Mutations in a nanobody designed against a DUF448 domain-containing protein

Target, a DUF448 domain-containing protein from Actinomycetota: MQGVDSGPVQSPEPTPARTCVGCRTRTTKVDLLRVVVDGDEFVADRQGRLTGRGAYLHPNRECFELAVRRKALFRALRVSGQTRLDRLTAMFAAQE

Starting nanobody, numbered sequentially along the chain: EVQLVESGGGLVQAGGSLRLSCVASGITISDSLMAWYRQPPGNERDWVATIFSSSIAYADSVKGRFTVSRDNAKNTLYLQMNSLEPEDTATYYCWDLFNNIWGQGTLVTVSS

Modelled complex:
Amino acid sequence: MQGVDSGPVQSPEPTPARTCVGCRTRTTKVDLLRVVVDGDEFVADRQGRLTGRGAYLHPNRECFELAVRRKALFRALRVSGQTRLDRLTAMFAAQE
Amino acid sequence: EVQLVESGGGLVQAGGSLRLSCVASGITISDSLMAWYRQPPGNERDWVATIFSSSIAYADSVKGRFTVSRDNAKNTLYLQMNSLEPEDTATYYCWDLFNNIWGQGTLVTVSS
Repeated sequence: MQGVDSGPVQSPEPTPARTCVGCRTRTTKVDLLRVVVDGDEFVADRQGRLTGRGAYLHPNRECFELAVRRKALFRALRVSGQTRLDRLTAMFAAQE
Repeated sequence: EVQLVESGGGLVQAGGSLRLSCVASGITISDSLMAWYRQPPGNERDWVATIFSSSIAYADSVKGRFTVSRDNAKNTLYLQMNSLEPEDTATYYCWDLFNNIWGQGTLVTVSS
């Protein structure tokens, strides 16, 4: 005899989850900015079209600061500490 | 309180050199992401250089002529500017990502 379950049908397939490298919170991938290395620099991969290892980050200043402070992008993407941050940093510069 | 104070600006002939300083208090420069920006007269502020740990980058217009460095004992960020051109005329600012603070700026005027 099957048990009595009262809930509605399960939600559609879950959206893939990723962990923000800044705040370390696991959340839905659609809320996160994918960051990859292109050449010698970190770049935002907004359309998901760039190849290679990706790291995920909430697109806000606080999470970017945490990721930089912890050197998390270098570690997550396994790249040199000399990899350029200038393009990614420009997204969060104060005067924007 | 965090403060950044730029100095070293002045009038220089084209082809000359200047070294700008940014003295920090309230933060440790070696632990921060620091940048140099410049604002030419009547124009918007342009990125010049960024430094964080061993990650250093320069705008294409200054590559090979400008060098950013730090003196951790003096908690000071430097911008060495060589082979100056009239197009380098601007007020130069240092910036700290983590506290989102700018210095007051130092004026560089390059005459032909």

All structures and binding outcomes here are computed predictions, with no affinity measurements behind them.

The first mutant changed serine 55 to leucine in CDR2 and leucine 97 to tyrosine in CDR3, and was predicted to be strongly deleterious. In the template, the starting design, Ser55 hydrogen-bonded to the target backbone at Gly81 and Thr83, while Leu97 lay against target Phe64 and Glu65. The mutant could not be placed reliably on the target, perhaps because the larger side chains crowded these sites.

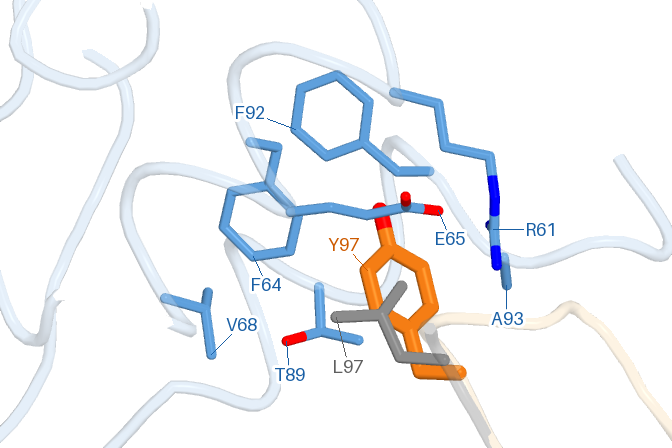
Leucine 97 to tyrosine, overlaid on the template pose near target Arg61, Phe64 and Glu65, with the old side chain gray, the new one orange and target residues blue. Each close-up shows one of several predicted models, with close polar atoms joined by dashes; the text goes by what most predictions agree on, which may be fewer bonds.

Changing serine 53 to tyrosine, serine 54 to glycine and alanine 57 to serine, all in CDR2, had a large negative predicted effect. Ser53 had only grazed target Lys71, but Ser54 had hydrogen-bonded to the target's Gly81 backbone and Ala57 had rested on its Arg84 and Asp86. No dependable complex emerged, and the three effects could not be separated.

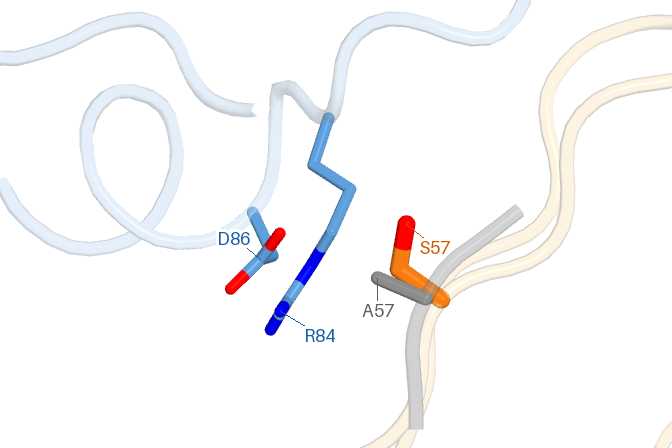
Alanine 57 to serine, with target Arg84 and Asp86.

Serine 55 to asparagine, tested alone, came out far behind in the prediction. Ser55 had fitted against the target loop from Gly81 to Thr83. Asparagine is also polar and able to form hydrogen bonds, yet the binding mode became uncertain, which the contacts did not explain.

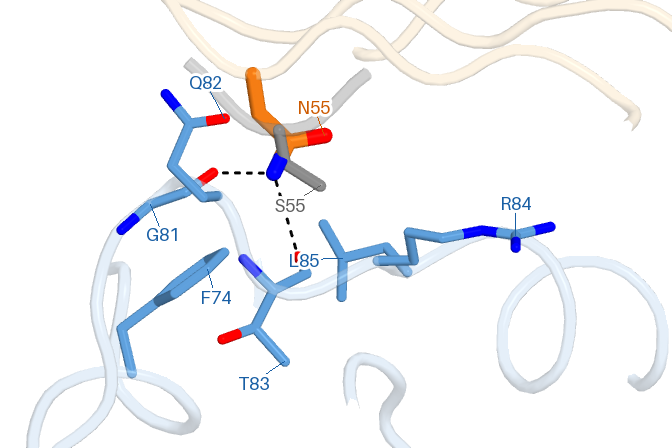
Serine 55 to asparagine, with target Gly81, Gln82 and Thr83.

Leucine 33 to methionine in CDR1, phenylalanine 52 to leucine in CDR2 and phenylalanine 98 to leucine in CDR3 were together predicted to be highly deleterious. All three original residues touched target Val68, and Leu33 and Phe52 also shared target Leu85. Removing two rings may have loosened this hydrophobic cluster, although no trustworthy structure was available to show it.

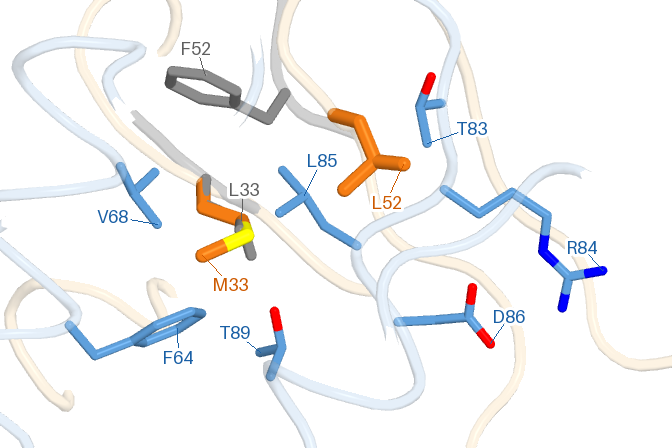
Phenylalanine 52 to leucine and leucine 33 to methionine, overlaid on the template pose near target Val68, Leu85 and Thr89.

The predicted effect of serine 55 to valine with isoleucine 56 to leucine was strongly negative. Ile56 had made only marginal contact with target Gln82 and Arg84. Valine put a branched, nonpolar group where Ser55 met the target loop, which may have suited that polar backbone poorly. The mutant's placement was uncertain.

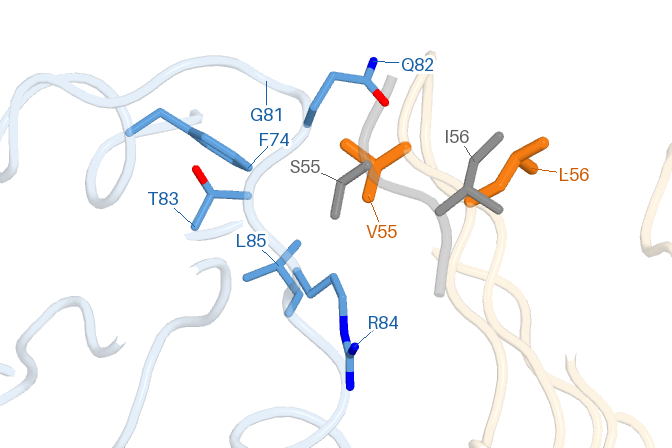
Serine 55 to valine and isoleucine 56 to leucine, with target Gly81 to Leu85.

A mutant combining serine 55 to tryptophan and alanine 57 to asparagine fell far behind in the prediction. Both small residues had sat against the target stretch from Gly81 to Asp86. The added bulk possibly held CDR2 away from it, and no reliable pose was found.

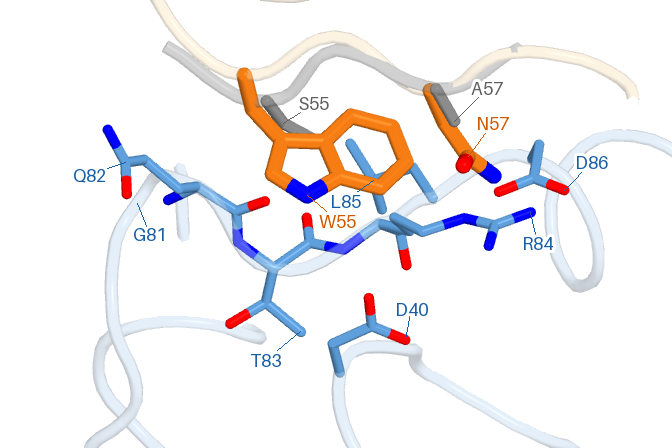
Serine 55 to tryptophan and alanine 57 to asparagine, overlaid on the template pose near target Gly81 to Asp86.

Phenylalanine 52 to arginine, alanine 57 to valine and aspartate 96 to glutamate in CDR3 gave a large negative predicted effect. Phe52 had lain among target Val68, Lys71, Phe74 and Leu85, whereas Asp96 scarcely reached target Arg61. A positive charge in a mostly hydrophobic site beside a lysine was a plausible reason that the complex became ill defined.

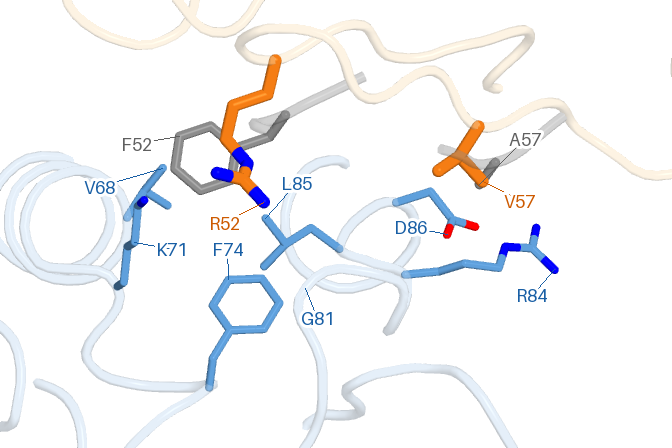
Phenylalanine 52 to arginine and alanine 57 to valine, with target Val68, Lys71, Phe74, Arg84 and Leu85.

Serine 54 to arginine with isoleucine 56 to methionine was predicted to be strongly deleterious. Ile56 was peripheral, but Ser54 had hydrogen-bonded to the backbone of target Gly81. A long, flexible arginine may have been unable to reproduce that short-range bond, though the uncertain pose left this unconfirmed.

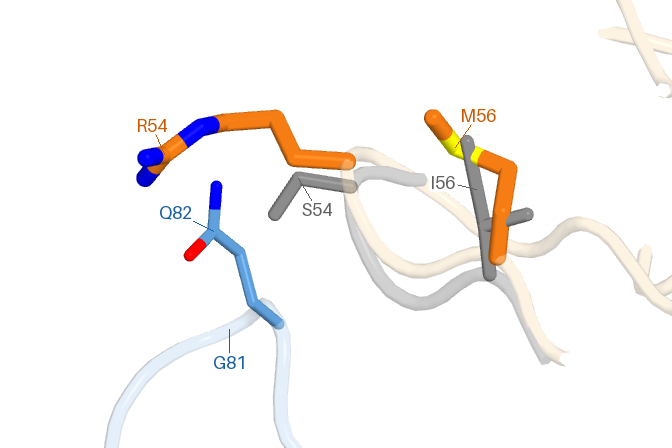
Serine 54 to arginine and isoleucine 56 to methionine, overlaid on the template pose near target Gly81 and Gln82.

The prediction put serine 54 to glutamine, serine 55 to threonine and tryptophan 95 to glutamine far behind the template. These mutations altered both serines that bonded to the target loop and removed the CDR3 ring covering target Thr89 and Ala93. Disruption at either site could have accounted for the lack of a convincing complex.

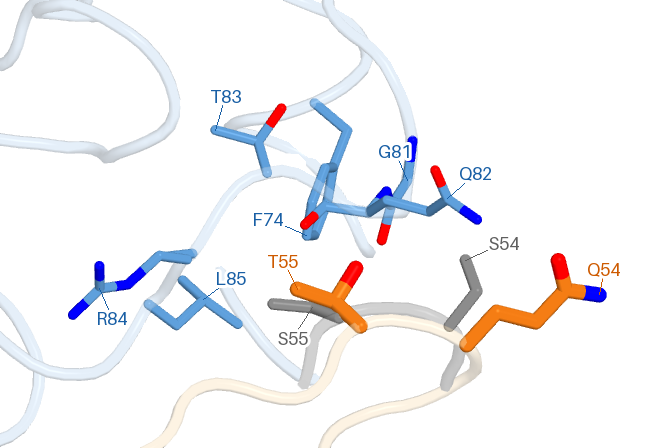
Serine 55 to threonine and serine 54 to glutamine, overlaid on the template pose near target Gly81, Gln82 and Thr83.

For serine 54 to glycine with asparagine 100 to threonine, the predicted effect was strongly negative. Glycine removed the Ser54 hydroxyl near target Gly81, and threonine shortened the CDR3 side chain that had leaned on target Arg61. The mutant found no well-defined position, and neither mutation could be singled out.

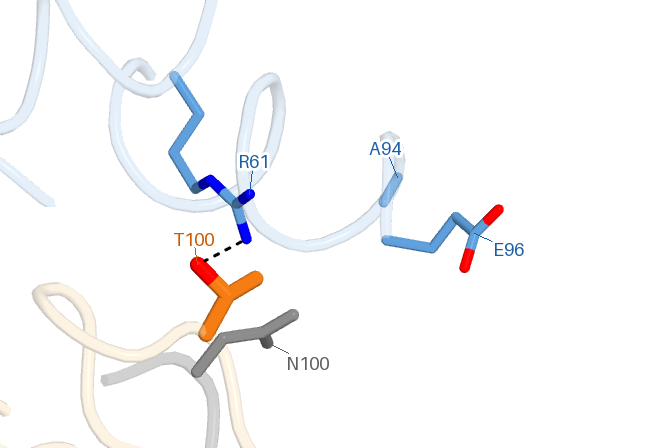
Asparagine 100 to threonine, with target Arg61, Ala94 and Glu96.

Phenylalanine 52 to glutamine and tryptophan 95 to valine were jointly predicted to be highly deleterious. The two rings had covered separate hydrophobic areas of the target, one around Val68 and Leu85, the other at Thr89 and Ala93. The polar glutamine and small valine probably buried less of this surface, and no dependable pose resulted.

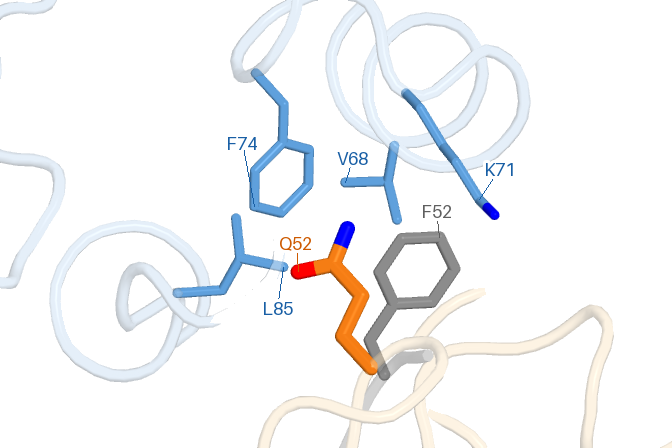
Phenylalanine 52 to glutamine, overlaid on the template pose near target Val68, Lys71, Phe74 and Leu85.

Serine 54 to glycine on its own came out far behind in the prediction. Losing the hydrogen bond to target Gly81, or making CDR2 more flexible, could explain why the placement became unreliable. This mutation may therefore have been enough to undermine the two earlier mutants that contained it.

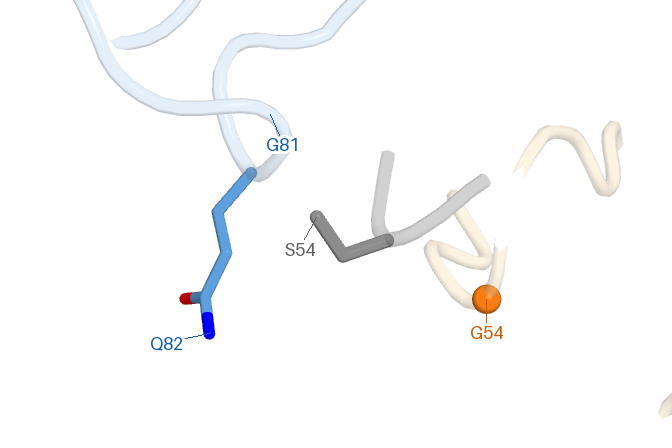
Serine 54 to glycine, with target Gly81 and Gln82.

Phenylalanine 98 to methionine with asparagine 100 to aspartate had a large negative predicted effect. Phe98 had spanned target Glu65, Val68 and Arg69, and Asn100 had touched target Arg61. Aspartate might have paired with that arginine, but it also brought negative charge toward a helix rich in glutamates. No credible complex was available to distinguish these possibilities.

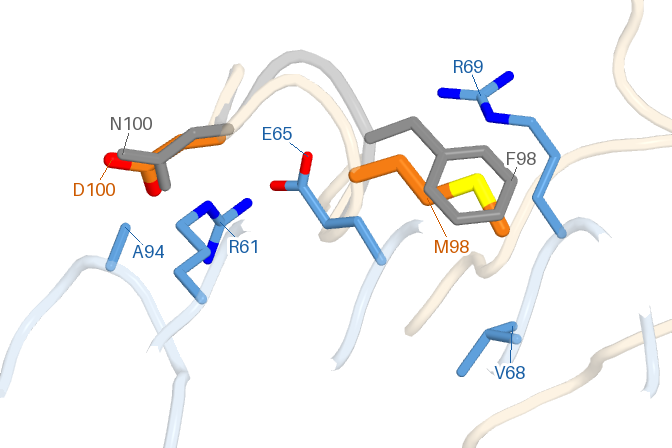
Phenylalanine 98 to methionine and asparagine 100 to aspartate, overlaid on the template pose near target Arg61, Glu65, Val68 and Arg69.

Serine 53 to tyrosine, serine 55 to asparagine and asparagine 99 to histidine were together predicted to be beneficial. Tyr53 packed against target Lys71, which serine had hardly reached. Asn55 kept hydrogen bonds to the target backbone at Gly81 and Thr83, while position 99 in CDR3 had no lasting contact before or after. Ser54 switched its bond from target Gly81 to Gln82, and framework Trp102 reached target Ala93, although Phe52 lost target Phe74 and Ala57 lost target Asp86. Because Asn55 alone had been unfavorable, its effect appeared to depend on the accompanying mutations. This mutant became the template.

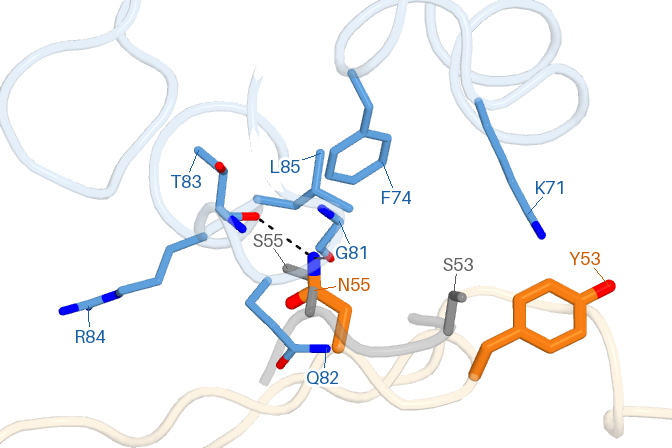
Serine 55 to asparagine and serine 53 to tyrosine, with target Lys71, Gly81, Gln82 and Thr83.

Alanine 57 to serine came out ahead of the new template in the prediction and was carried forward. Both side chains rested on target Arg84, so the contacts did not explain the gain. A small hydroxyl may simply have suited the charged surroundings. The same mutation had earlier appeared in an unfavorable mutant, but there it accompanied the loss of Ser54.

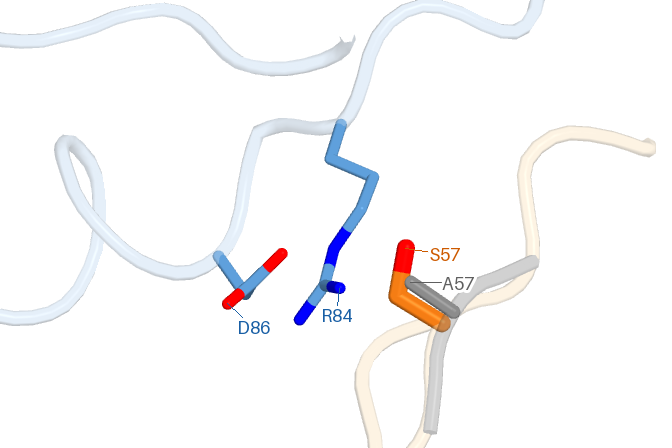
Alanine 57 to serine, with target Arg84 and Asp86.

Tyrosine 53 to phenylalanine, serine 57 back to alanine and asparagine 100 to lysine were predicted to be strongly deleterious. The mutant lost the hydroxyl groups of the residues touching target Lys71 and Arg84, and placed a positive charge near target Arg61. Repulsion may have added to the cost of undoing Ser57, but the pose was too uncertain to tell.

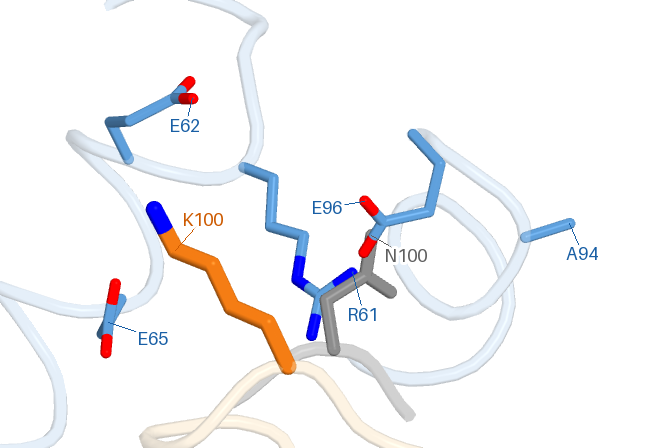
Asparagine 100 to lysine, with target Arg61, Glu62 and Glu65.

The predicted effect of leucine 33 to isoleucine with phenylalanine 98 to leucine was positive, and this mutant became the template. Leu33 had touched target Val68 and Leu85, whereas Ile33 met Phe64, Glu65 and Val68. Leu98 gave up target Val68 and Arg69, kept Glu65 and added Glu62. The binder's Asp31 formed a backbone hydrogen bond to target Arg69, Phe52 packed on that arginine, and Asn55 reached target Leu85. Phe52 and Tyr53 both left target Lys71, and Leu97 left target Val68. The pair seemed to reseat the nanobody along the helix, with neither mutation separately creditable.

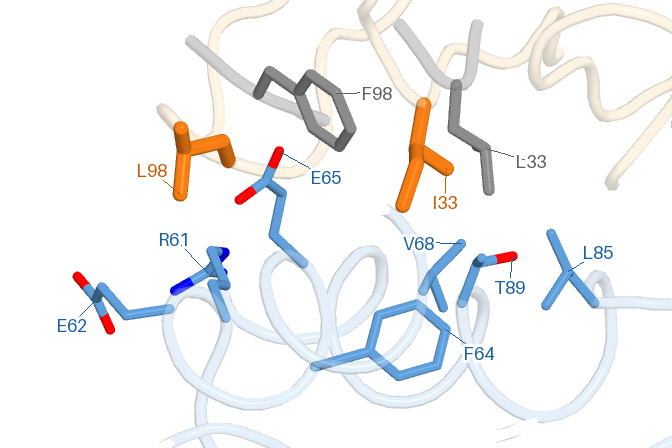
Leucine 33 to isoleucine and phenylalanine 98 to leucine, with target Glu62, Phe64, Glu65 and Val68.

Isoleucine 33 back to leucine with serine 54 to glycine came out far behind in the prediction. Leu33 lost the isoleucine's contacts with target Phe64, Glu65 and Val68 and only brushed Thr89. Gly54 lost the hydrogen bond to target Gln82. Packing also disappeared between Asn55 and target Gln82, Ser57 and target Asp86, and Leu97 and target Thr89, suggesting a general loosening. The template was retained.

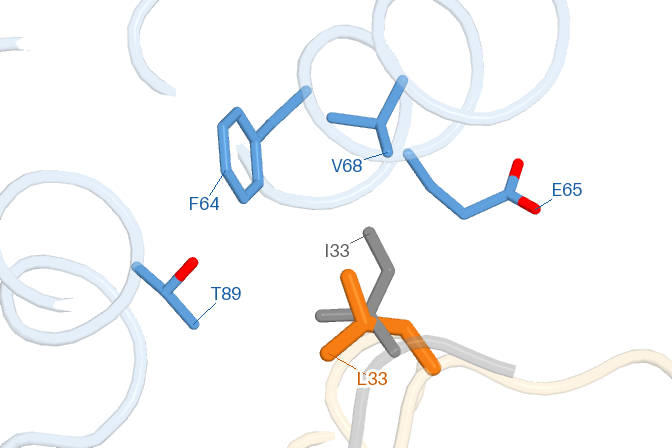
Isoleucine 33 to leucine, with target Phe64, Glu65, Val68 and Thr89.

The best design carried Ile33, Tyr53, Asn55, Ser57, Leu98 and His99. It came out far ahead of the start in the prediction and had a confidently modelled interface.

Its sequence was: EVQLVESGGGLVQAGGSLRLSCVASGITISDSIMAWYRQPPGNERDWVATIFYSNISYADSVKGRFTVSRDNAKNTLYLQMNSLEPEDTATYYCWDLLHNIWGQGTLVTVSS

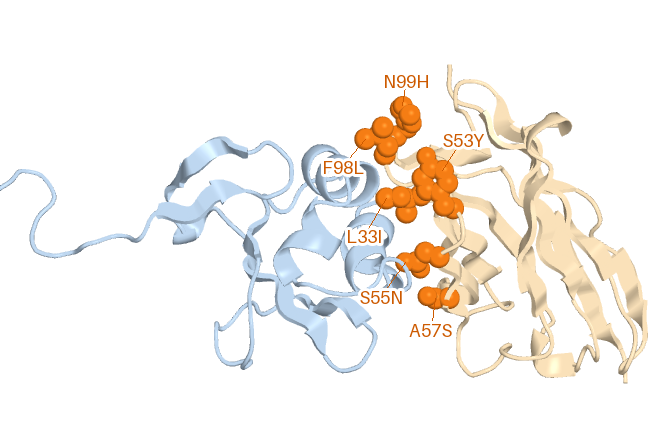
The final complex, with the target pale blue, the binder pale orange and side chains differing from the start as orange spheres.

Overall, the predictions favored hydrophobic side chains against the target's helices. Ile33 covered target Phe64 and Val68, Phe52 met Val68, Arg69 and Leu85, and Trp95 and Leu97 shared Thr89 and Phe92. Leucine at 98 was favored in combination with Ile33. Against the target stretch from Gly81 to Asp86, the predictions favored compact polar residues: Ser54 bonding to Gln82, Asn55 bonding to the backbone when introduced with Tyr53 and His99, and Ser57 beside Arg84 and Asp86. At the edges, Asn100 hydrogen-bonded to target Arg61, and framework Arg45 formed a salt bridge with target Glu96.

The clearest mutation to avoid was glycine at binder position 54. The predictions also disfavored nonpolar or bulky residues at 55, loss of the rings at 52 and 95, and replacement of Asn100, although each of these was tested only alongside other mutations.